Engineer: The target is a C40 family peptidase from Clostridium, possibly a single domain of it. The site spans its first helix and neighboring strands and loops, and the binder is a helical minibinder of 83 residues.

Target: MTSDNIIAYASGFLGTRYVWGGTSPDPGFDCSGFVQYVYEHFGVHIGRTTYDQIKDGTEVSLDKLKPGDLVFFGTKQDPHHVGMYIGFGAYIHAPHTGDFIKVSPLNRSDYLTARRVM

Starting binder: GEEYMDRETLQEMLEWLEEMADEIKKYVSKRGGGVSERVIRLLKEFIDLIKRVDSSGVTLEQIKQLLKLFVRLYIAIEEEEEQ

Computed backbone of the complex, before any changes:
């Protein structure tokens, strides 16, 4: 499996509604449910919550990010958001209630860490 | 489900993709003849699709297509730099 296949699959969900607690395209995804669903399609099993996912795979420094890496935001005590890096300083994610899966620049001040799970 | 993403969000993503097109054009220009036919072809497809997008009416499907081309182009460039 290659990172372009993972990102291509993830991009198919652009515009899907954010749903708190969501784990599928209908009714929608929360942040951790989205990345879990994408990786599950490729046989890669990661945890349900950001608290679980931040322990999956191996840690990746910011300067070593590759498309497909999971990027986490918040604090060590509260990793409250996750997305998938797509290259060129951007990530795809389910942002919050009232929004949709979209691409955002990776420039948040609360960037915490990254994990490579494939 | 029916898509509810508003025009402003779609436009923001288009603007990011346009910026990436500019960055890749600069990369290709600096490398000149050291860039493969595959990268040239993918870049042309990417730019051509951007040119066809009506900025007042960009659609979600157009954004999905652009992102897929972008990822293929990015990976192709990475593979050539490894050679």
């Amino acid at each position: 499996m290659t990172s372009d296949n993972i990102i291509a699959y993830a991009s198919g969900f652009l515009g899907t509604r954010y749903v708190w607690g969501g784990t599928s395209p209908d009714p929608g995804f929360d942040c951790s449910g989205f990345v879990q669903y994408v990786y599950e399609h490729f046989g890669v099993h990661i945890g349900r919550t950001t608290y679980d996912q931040i322990k999956d795979g191996t840690e990746v420094s910011l300067d070593k990010l590759k498309p497909g890496d999971l990027v986490f935001f918040g604090t060590k005590q509260d990793p409250h958001h996750v997305g998938m890096y797509i290259g060129f300083g951007a990530y795809i994610h389910a942002p919050h209630t009232g929004d949709f899966i979209k691409v955002s620049p990776l420039n948040r001040s609360d960037y915490l860490t990254a994990r490579r799970v494939m | 489900g029916e898509e509810y993403m508003d025009r402003e969000t779609l436009q923001e993503m288009l603007e990011w993709l346009e910026e990436m097109a500019d960055e890749i054009k600069k990369y290709v220009s600096k490398r000149g003849g050291g860039v493969s036919e595959r990268v040239i072809r993918l870049l042309k497809e990417f730019i051509d699709l951007i040119k066809r997008v009506d900025s007042s009416g960009v659609t979600l499907e157009q954004i999905k297509q652009l992102l897929k081309l972008f990822v293929r182009l990015y990976i192709a460039i990475e593979e050539e730099e490894e050679q």

Analyst: Nothing here is measured in a lab: the structures are predicted, and each effect is judged by computation.

Engineer: In the binder's first helix, M20 rests on target F88. What does M20I do?

Analyst: It is predicted to strengthen binding and becomes the current lead. I20 still meets target F88, so the stiffer, branched side chain probably fits that ring better.

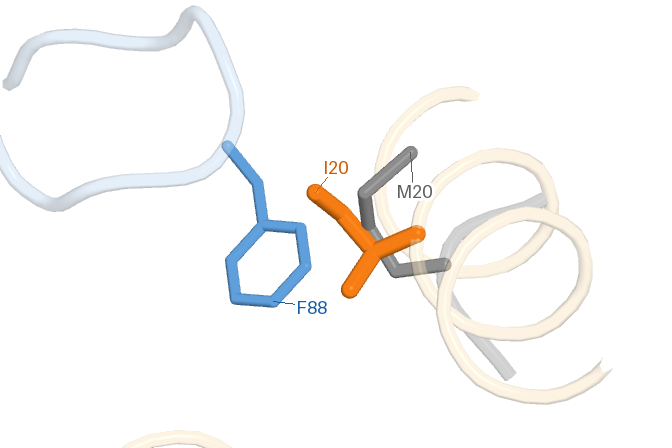
M20I is shown beside target F88, with the old side chain gray, the new one orange and the target's residues blue. In every panel, a dashed line is a polar contact in that particular model; the text goes by what most predictions agree on, which may be fewer bonds.

Engineer: What about L17F+V71A? Binder L17 has no lasting target contact, while V71, in the third helix, touches target N5 and I7.

Analyst: Computed binding goes up, and both changes stay. A71 meets target I7 and A8, while F17 finds no steady partner. Alanine may let the helices sit closer, though neither change is isolated.

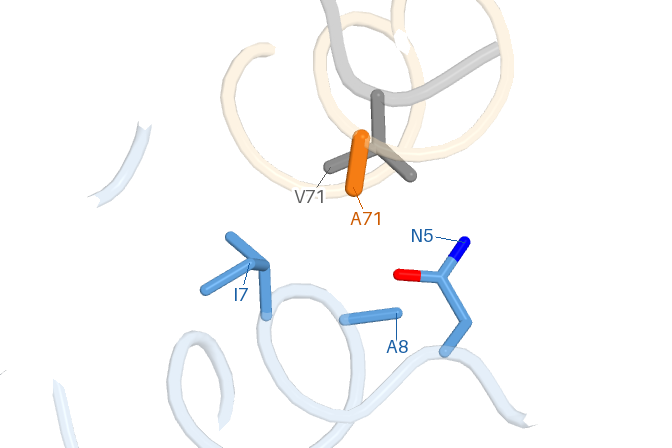
V71A appears with target N5, I7 and A8.

Engineer: Binder M13 lies against target K102 and V103, and binder I75 against target N5. How does M13Q+I75N fare?

Analyst: It is predicted to bind better and becomes the current lead. Q13 keeps its contacts and hydrogen-bonds to the backbone of target V103, while N75 meets target D4. Amides plausibly suit these partly polar spots.

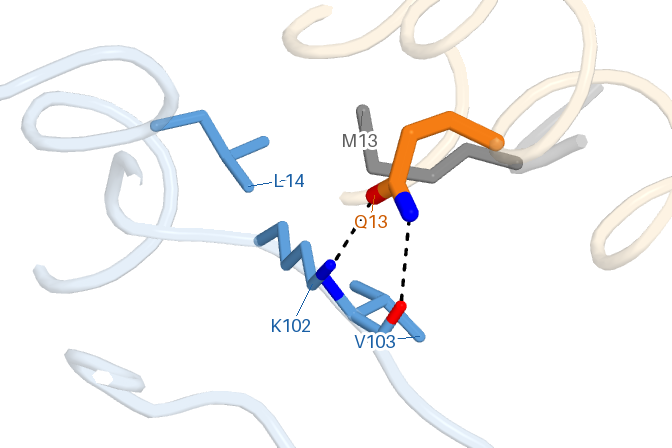
M13Q is drawn with target L14, K102 and V103.

Engineer: And E23Q+K64L? Binder E23 touches target F88. Binder K64 lies along target G12 and L14, hydrogen-bonding to that glycine's backbone.

Analyst: The pair is computed to be strongly unfavorable and is dropped. Both new residues only graze the target. Leucine cannot supply lysine's hydrogen bond, which may contribute.

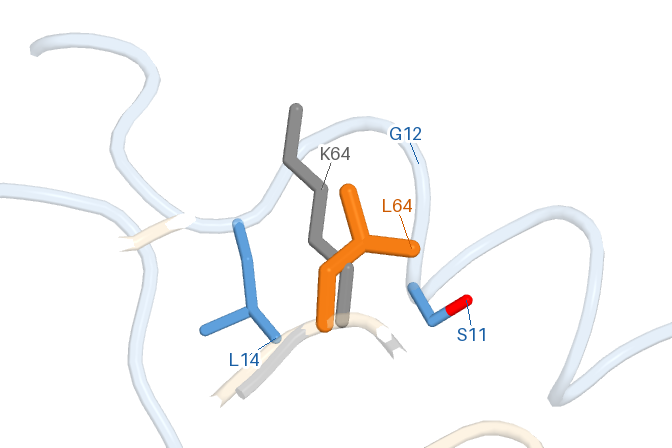
K64L is shown with target S11, G12 and L14.

Engineer: Binder L67 contacts target I7, S11 and L14, and binder A71 contacts target D4 and I7. What happens with L67R+A71Q?

Analyst: Computed binding goes down sharply, so the current lead stands. The mutant cannot be placed reliably, leaving its contacts unknown. Burying a charge among hydrophobic residues is one possible cause.

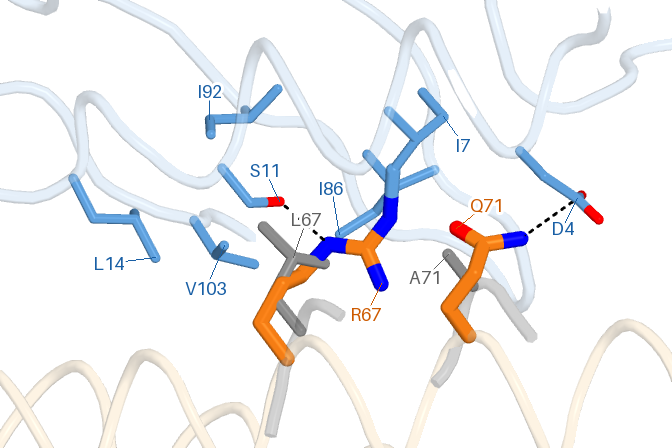
L67R+A71Q appears with target D4, I7, S11 and L14.

Engineer: What of I24V+Y74H? Binder I24 touches target F88, and binder Y74 covers target P67, G87 and F88.

Analyst: This mutant is expected to be a stronger binder and is carried forward. Both positions keep their partners, while binder F17 reaches target V103, and binder Y27 and I77 reach target F88. Smaller side chains may let their neighbors settle in.

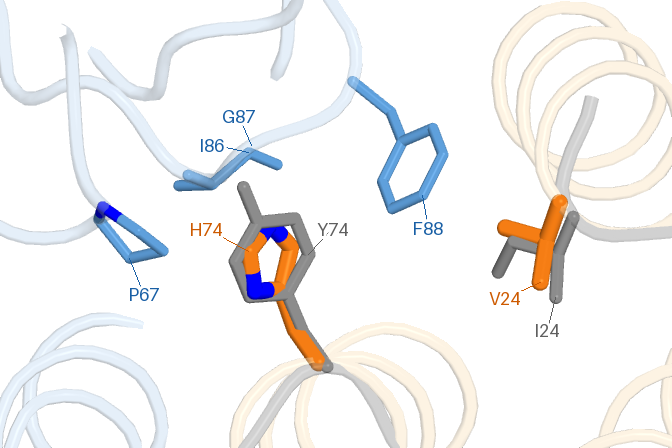
I24V+Y74H is drawn with target P67, I86, G87 and F88.

Engineer: Binder E3, in the opening loop, brushes target R17 and F100, and binder L60 rests on target L14 and G15. How about E3D+L60D?

Analyst: It is predicted to bind far worse and is set aside. Both aspartates make only faint contact, and binder K64 loses its hydrogen bond to target G12. A carboxylate is probably a poor cover for target L14.

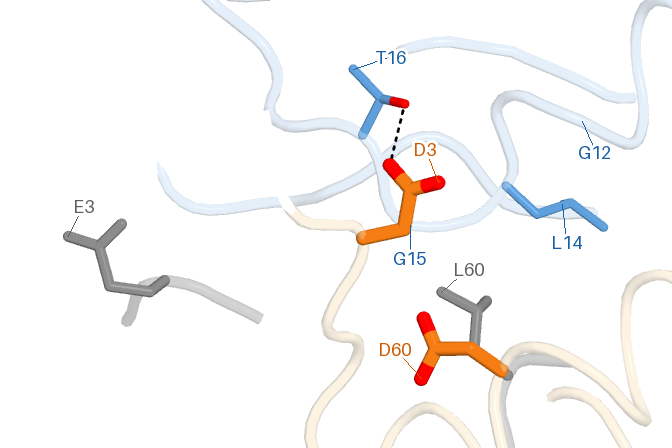
E3D+L60D is shown near target L14, G15 and T16, with the old binder laid onto the new pose.

Engineer: And L67K+E78R? Binder L67 sits among target I7, S11, L14 and I86, while binder E78 touches target P67.

Analyst: The pair is predicted to weaken binding greatly, and neither change stays. No dependable arrangement emerges. The parallel with arginine suggests that binder position 67 resists a long, charged side chain, though both cases involve a second change.

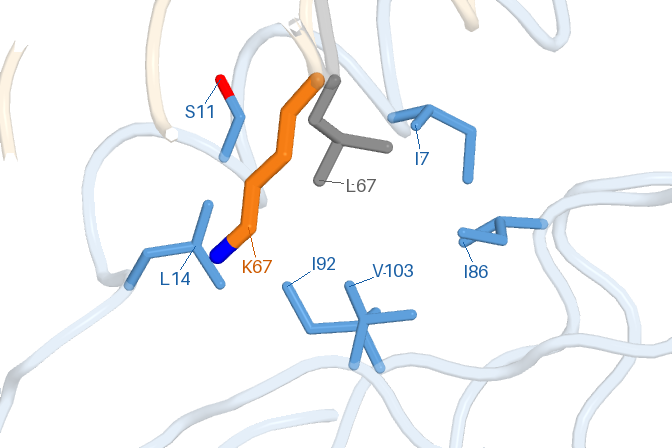
L67K is laid onto the earlier design's pose, near target I7, S11, L14 and I86.

Engineer: Binder E2 touches target F100, binder F70 spans target I86, G87 and F88, and binder E78 meets target P67. What about E2W+F70I+E78I?

Analyst: It is expected to be a much weaker binder and is dropped. W2 only skims target R17, I70 loses target G87, and I78 shifts to target K66. Binder M5 also leaves target F100. Poorer coverage of these loops may be responsible.

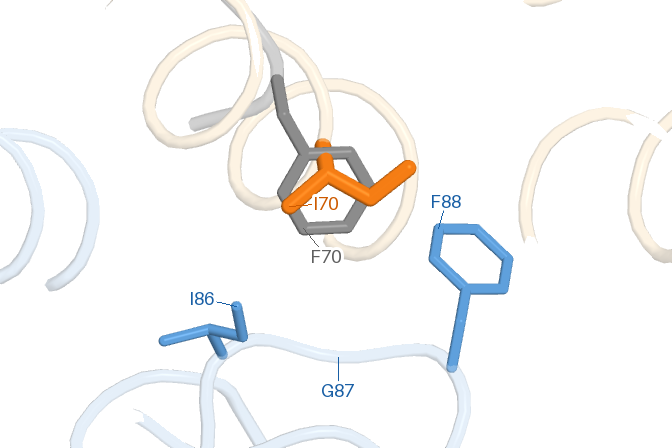
F70I appears with target I86, G87 and F88.

Engineer: What does W16I+E23R+L67T do? Binder W16 touches target P105, binder E23 skims target F88, and binder L67 contacts target I7, S11, L14 and I86.

Analyst: It is computed to be favorable and becomes the current lead. I16 meets target V103 and P105, R23 hydrogen-bonds to the backbone of target F88, and T67 retains only target S11. The new contacts may help, and small, neutral threonine seems tolerated, but no change is isolated.

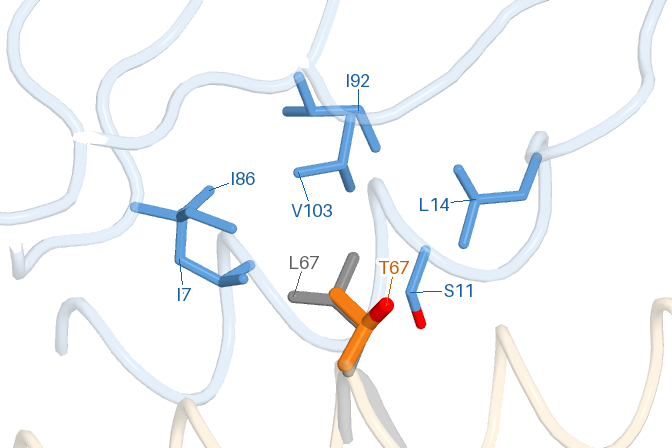
L67T is drawn with target I7, S11, L14 and I86.

Engineer: And E3G+L49V+F70A? Binder E3 brushes target R17 and F100, binder L49 has no regular target partner, and binder F70 covers target I86, G87 and F88.

Analyst: Computed binding goes up, and all three stay. G3 and A70 barely reach the target, and V49 remains apart. Binder Y4 now touches target F100 and forms a backbone-to-backbone hydrogen bond with target G15, perhaps because glycine frees the loop.

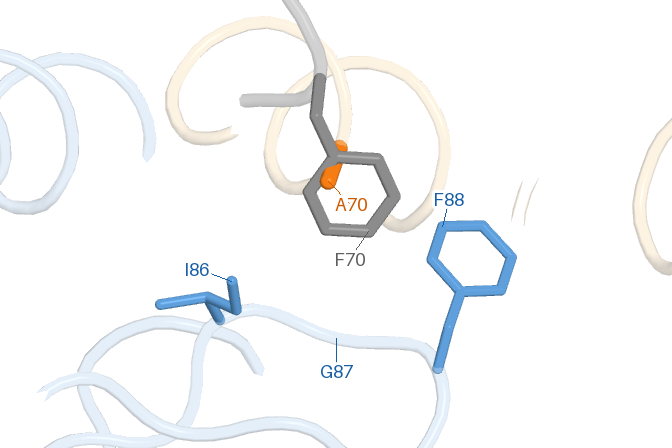
F70A is shown with target I86, G87 and F88.

Engineer: Binder L60 rests on target L14, binder A70 grazes target I86 and F88, and binder I77 meets target F88. How does L60V+A70F+I77A fare?

Analyst: It is predicted to bind far worse and is discarded. F70 regains its earlier contacts, but V60 and A77 hardly reach their partners, and binder R38 loses a salt bridge to target D4. Trimming two hydrophobic contacts may be the cost.

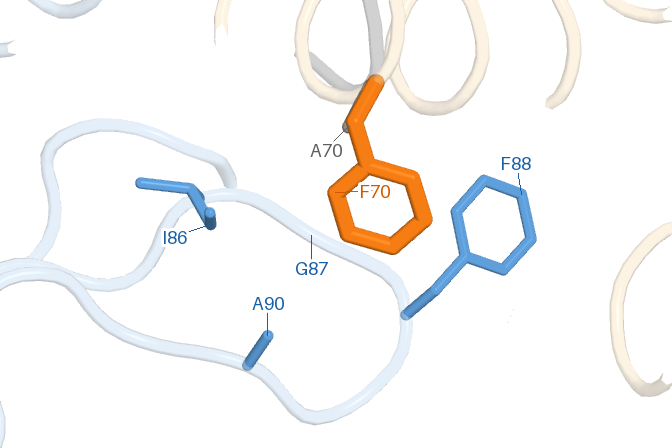
A70F appears with target I86, G87, F88 and A90.

Engineer: What of F17I+I20R+R38A? Binder F17 touches target I86 and V103, binder I20 touches target F88, and binder R38 pairs with target D4.

Analyst: Computed binding goes down steeply, so the current lead stands. I17 only brushes target V103, R20 still meets target F88, and the salt bridge disappears. Binder Y4 also loses its contacts. Thinner packing and a charge beside the ring could both hurt.

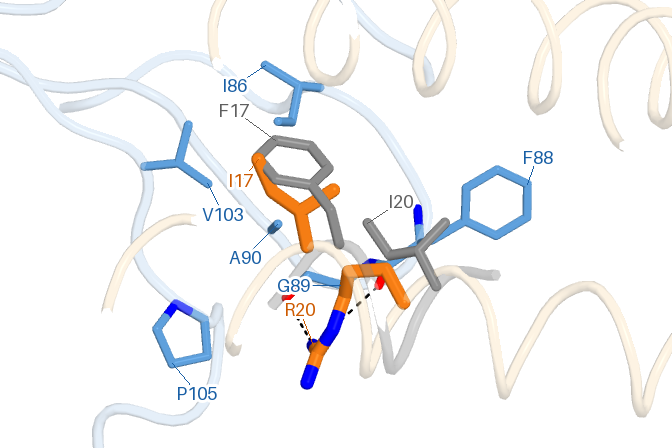
F17I+I20R is drawn with target I86, F88 and V103.

Engineer: Binder R38 and E78 form salt bridges with target D4 and K66, respectively. What happens with R38M+E78Q?

Analyst: Predicted binding is about the same, and the current lead stays. Both bridges vanish, though Q78 still touches target K66. They probably contribute little, as is common for exposed charge pairs.

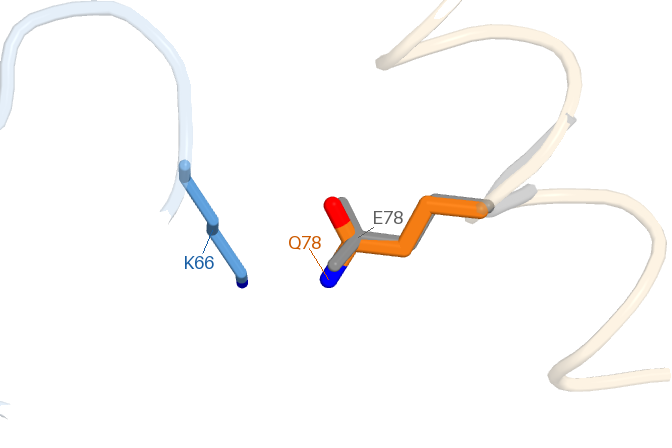
E78Q is shown beside target K66.

Engineer: And I20T+A71L? Binder I20 rests on target F88, and binder A71 on target I7 and P67.

Analyst: The pair is computed to be unfavorable and is dropped. Both keep their partners, and L71 adds target D4, but binder Y4 loses target G15 and F100. Polarity at 20 or bulk at 71 may shift the binder.

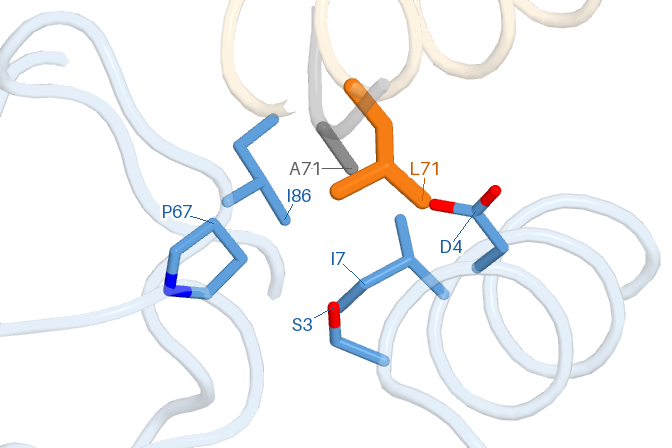
A71L appears with target D4, I7 and P67.

Engineer: Binder G3 skims target L14, G15 and T16, binder R38 pairs with target D4, and binder L73 touches target F88. How about G3H+R38K+L73Y?

Analyst: It is predicted to weaken binding greatly and is set aside. H3 meets target F13 and hydrogen-bonds to target T16, while Y73 keeps target F88. Both salt bridges go, but that seemed harmless before, so the contacts do not explain this result.

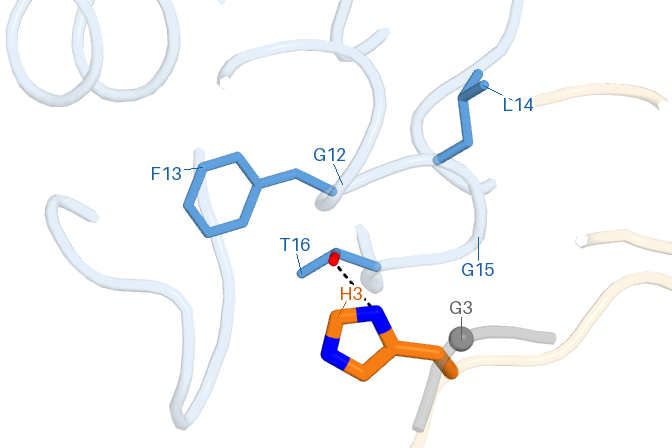
G3H is drawn with target F13, L14, G15 and T16.

Engineer: What does R38M+K68Y do? Binder R38 bridges to target D4, and binder K68 touches target A8.

Analyst: Computed binding is essentially unchanged, and neither change is kept. M38 loses the bridge, while Y68 covers target D4 and A8. Both positions appear tolerant.

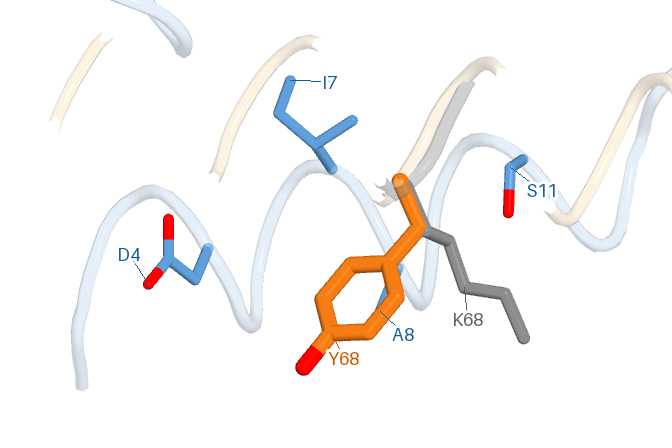
K68Y is shown with target D4, I7, A8 and S11.

Engineer: And Y4V+A70W? Binder Y4 touches target F100 and bonds through its backbone to target G15, while binder A70 grazes target I86 and F88.

Analyst: This mutant is expected to be a weaker binder and is dropped. W70 covers target I86, G87 and F88, hydrogen-bonding to the isoleucine's backbone. V4 barely reaches target F100, and the bond to target G15 passes to binder G3. Disturbing that loop may outweigh tryptophan's added contacts.

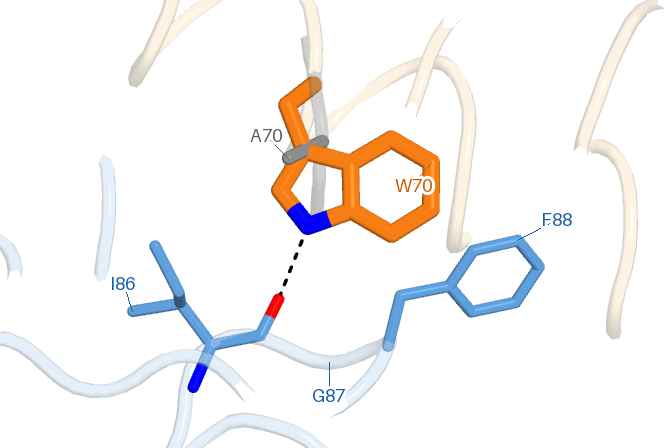
A70W appears with target I86, G87 and F88.

Engineer: Which design comes out best overall?

Analyst: The one completed by E3G+L49V+F70A, which is predicted to bind far better than the start, with a confidently modelled interface.

Final binder: GEGYMDRETLQEQLEIFEEIADRVKKYVSKRGGGVSERVIRLLKEFIDVIKRVDSSGVTLEQIKQLTKLAARLHNAIEEEEEQ

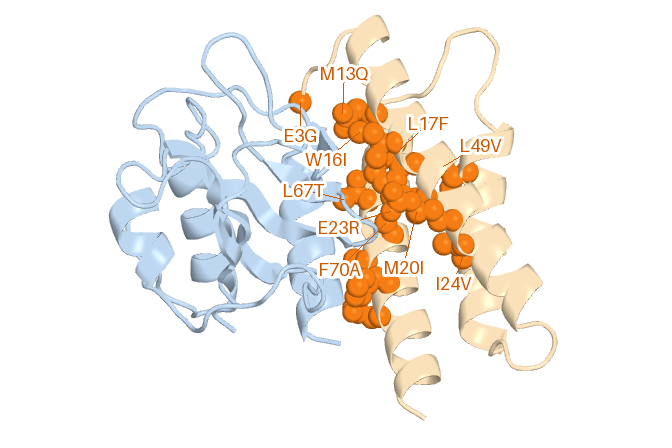
The final complex shows the target pale blue and the binder pale orange, with side chains that differ from the start as orange spheres.

Engineer: What does this target want from a binder?

Analyst: The predictions favor hydrophobic cover: binder I20, V24, L73 and I77 around target F88, with binder H74 alongside, binder F17 on target I86 and V103, and binder L60 on target L14. They also favor hydrogen bonds to the target's backbone from binder Y4, Q13 and R23, lysine at binder position 64, and small residues at 3, 67, 70 and 71. The salt bridges look dispensable. Since most changes come in groups, the cautions are inferences: avoid charge at binder positions 20, 60 and 67, bulk at 71, and trimming the side chains at 4, 17, 60 and 77.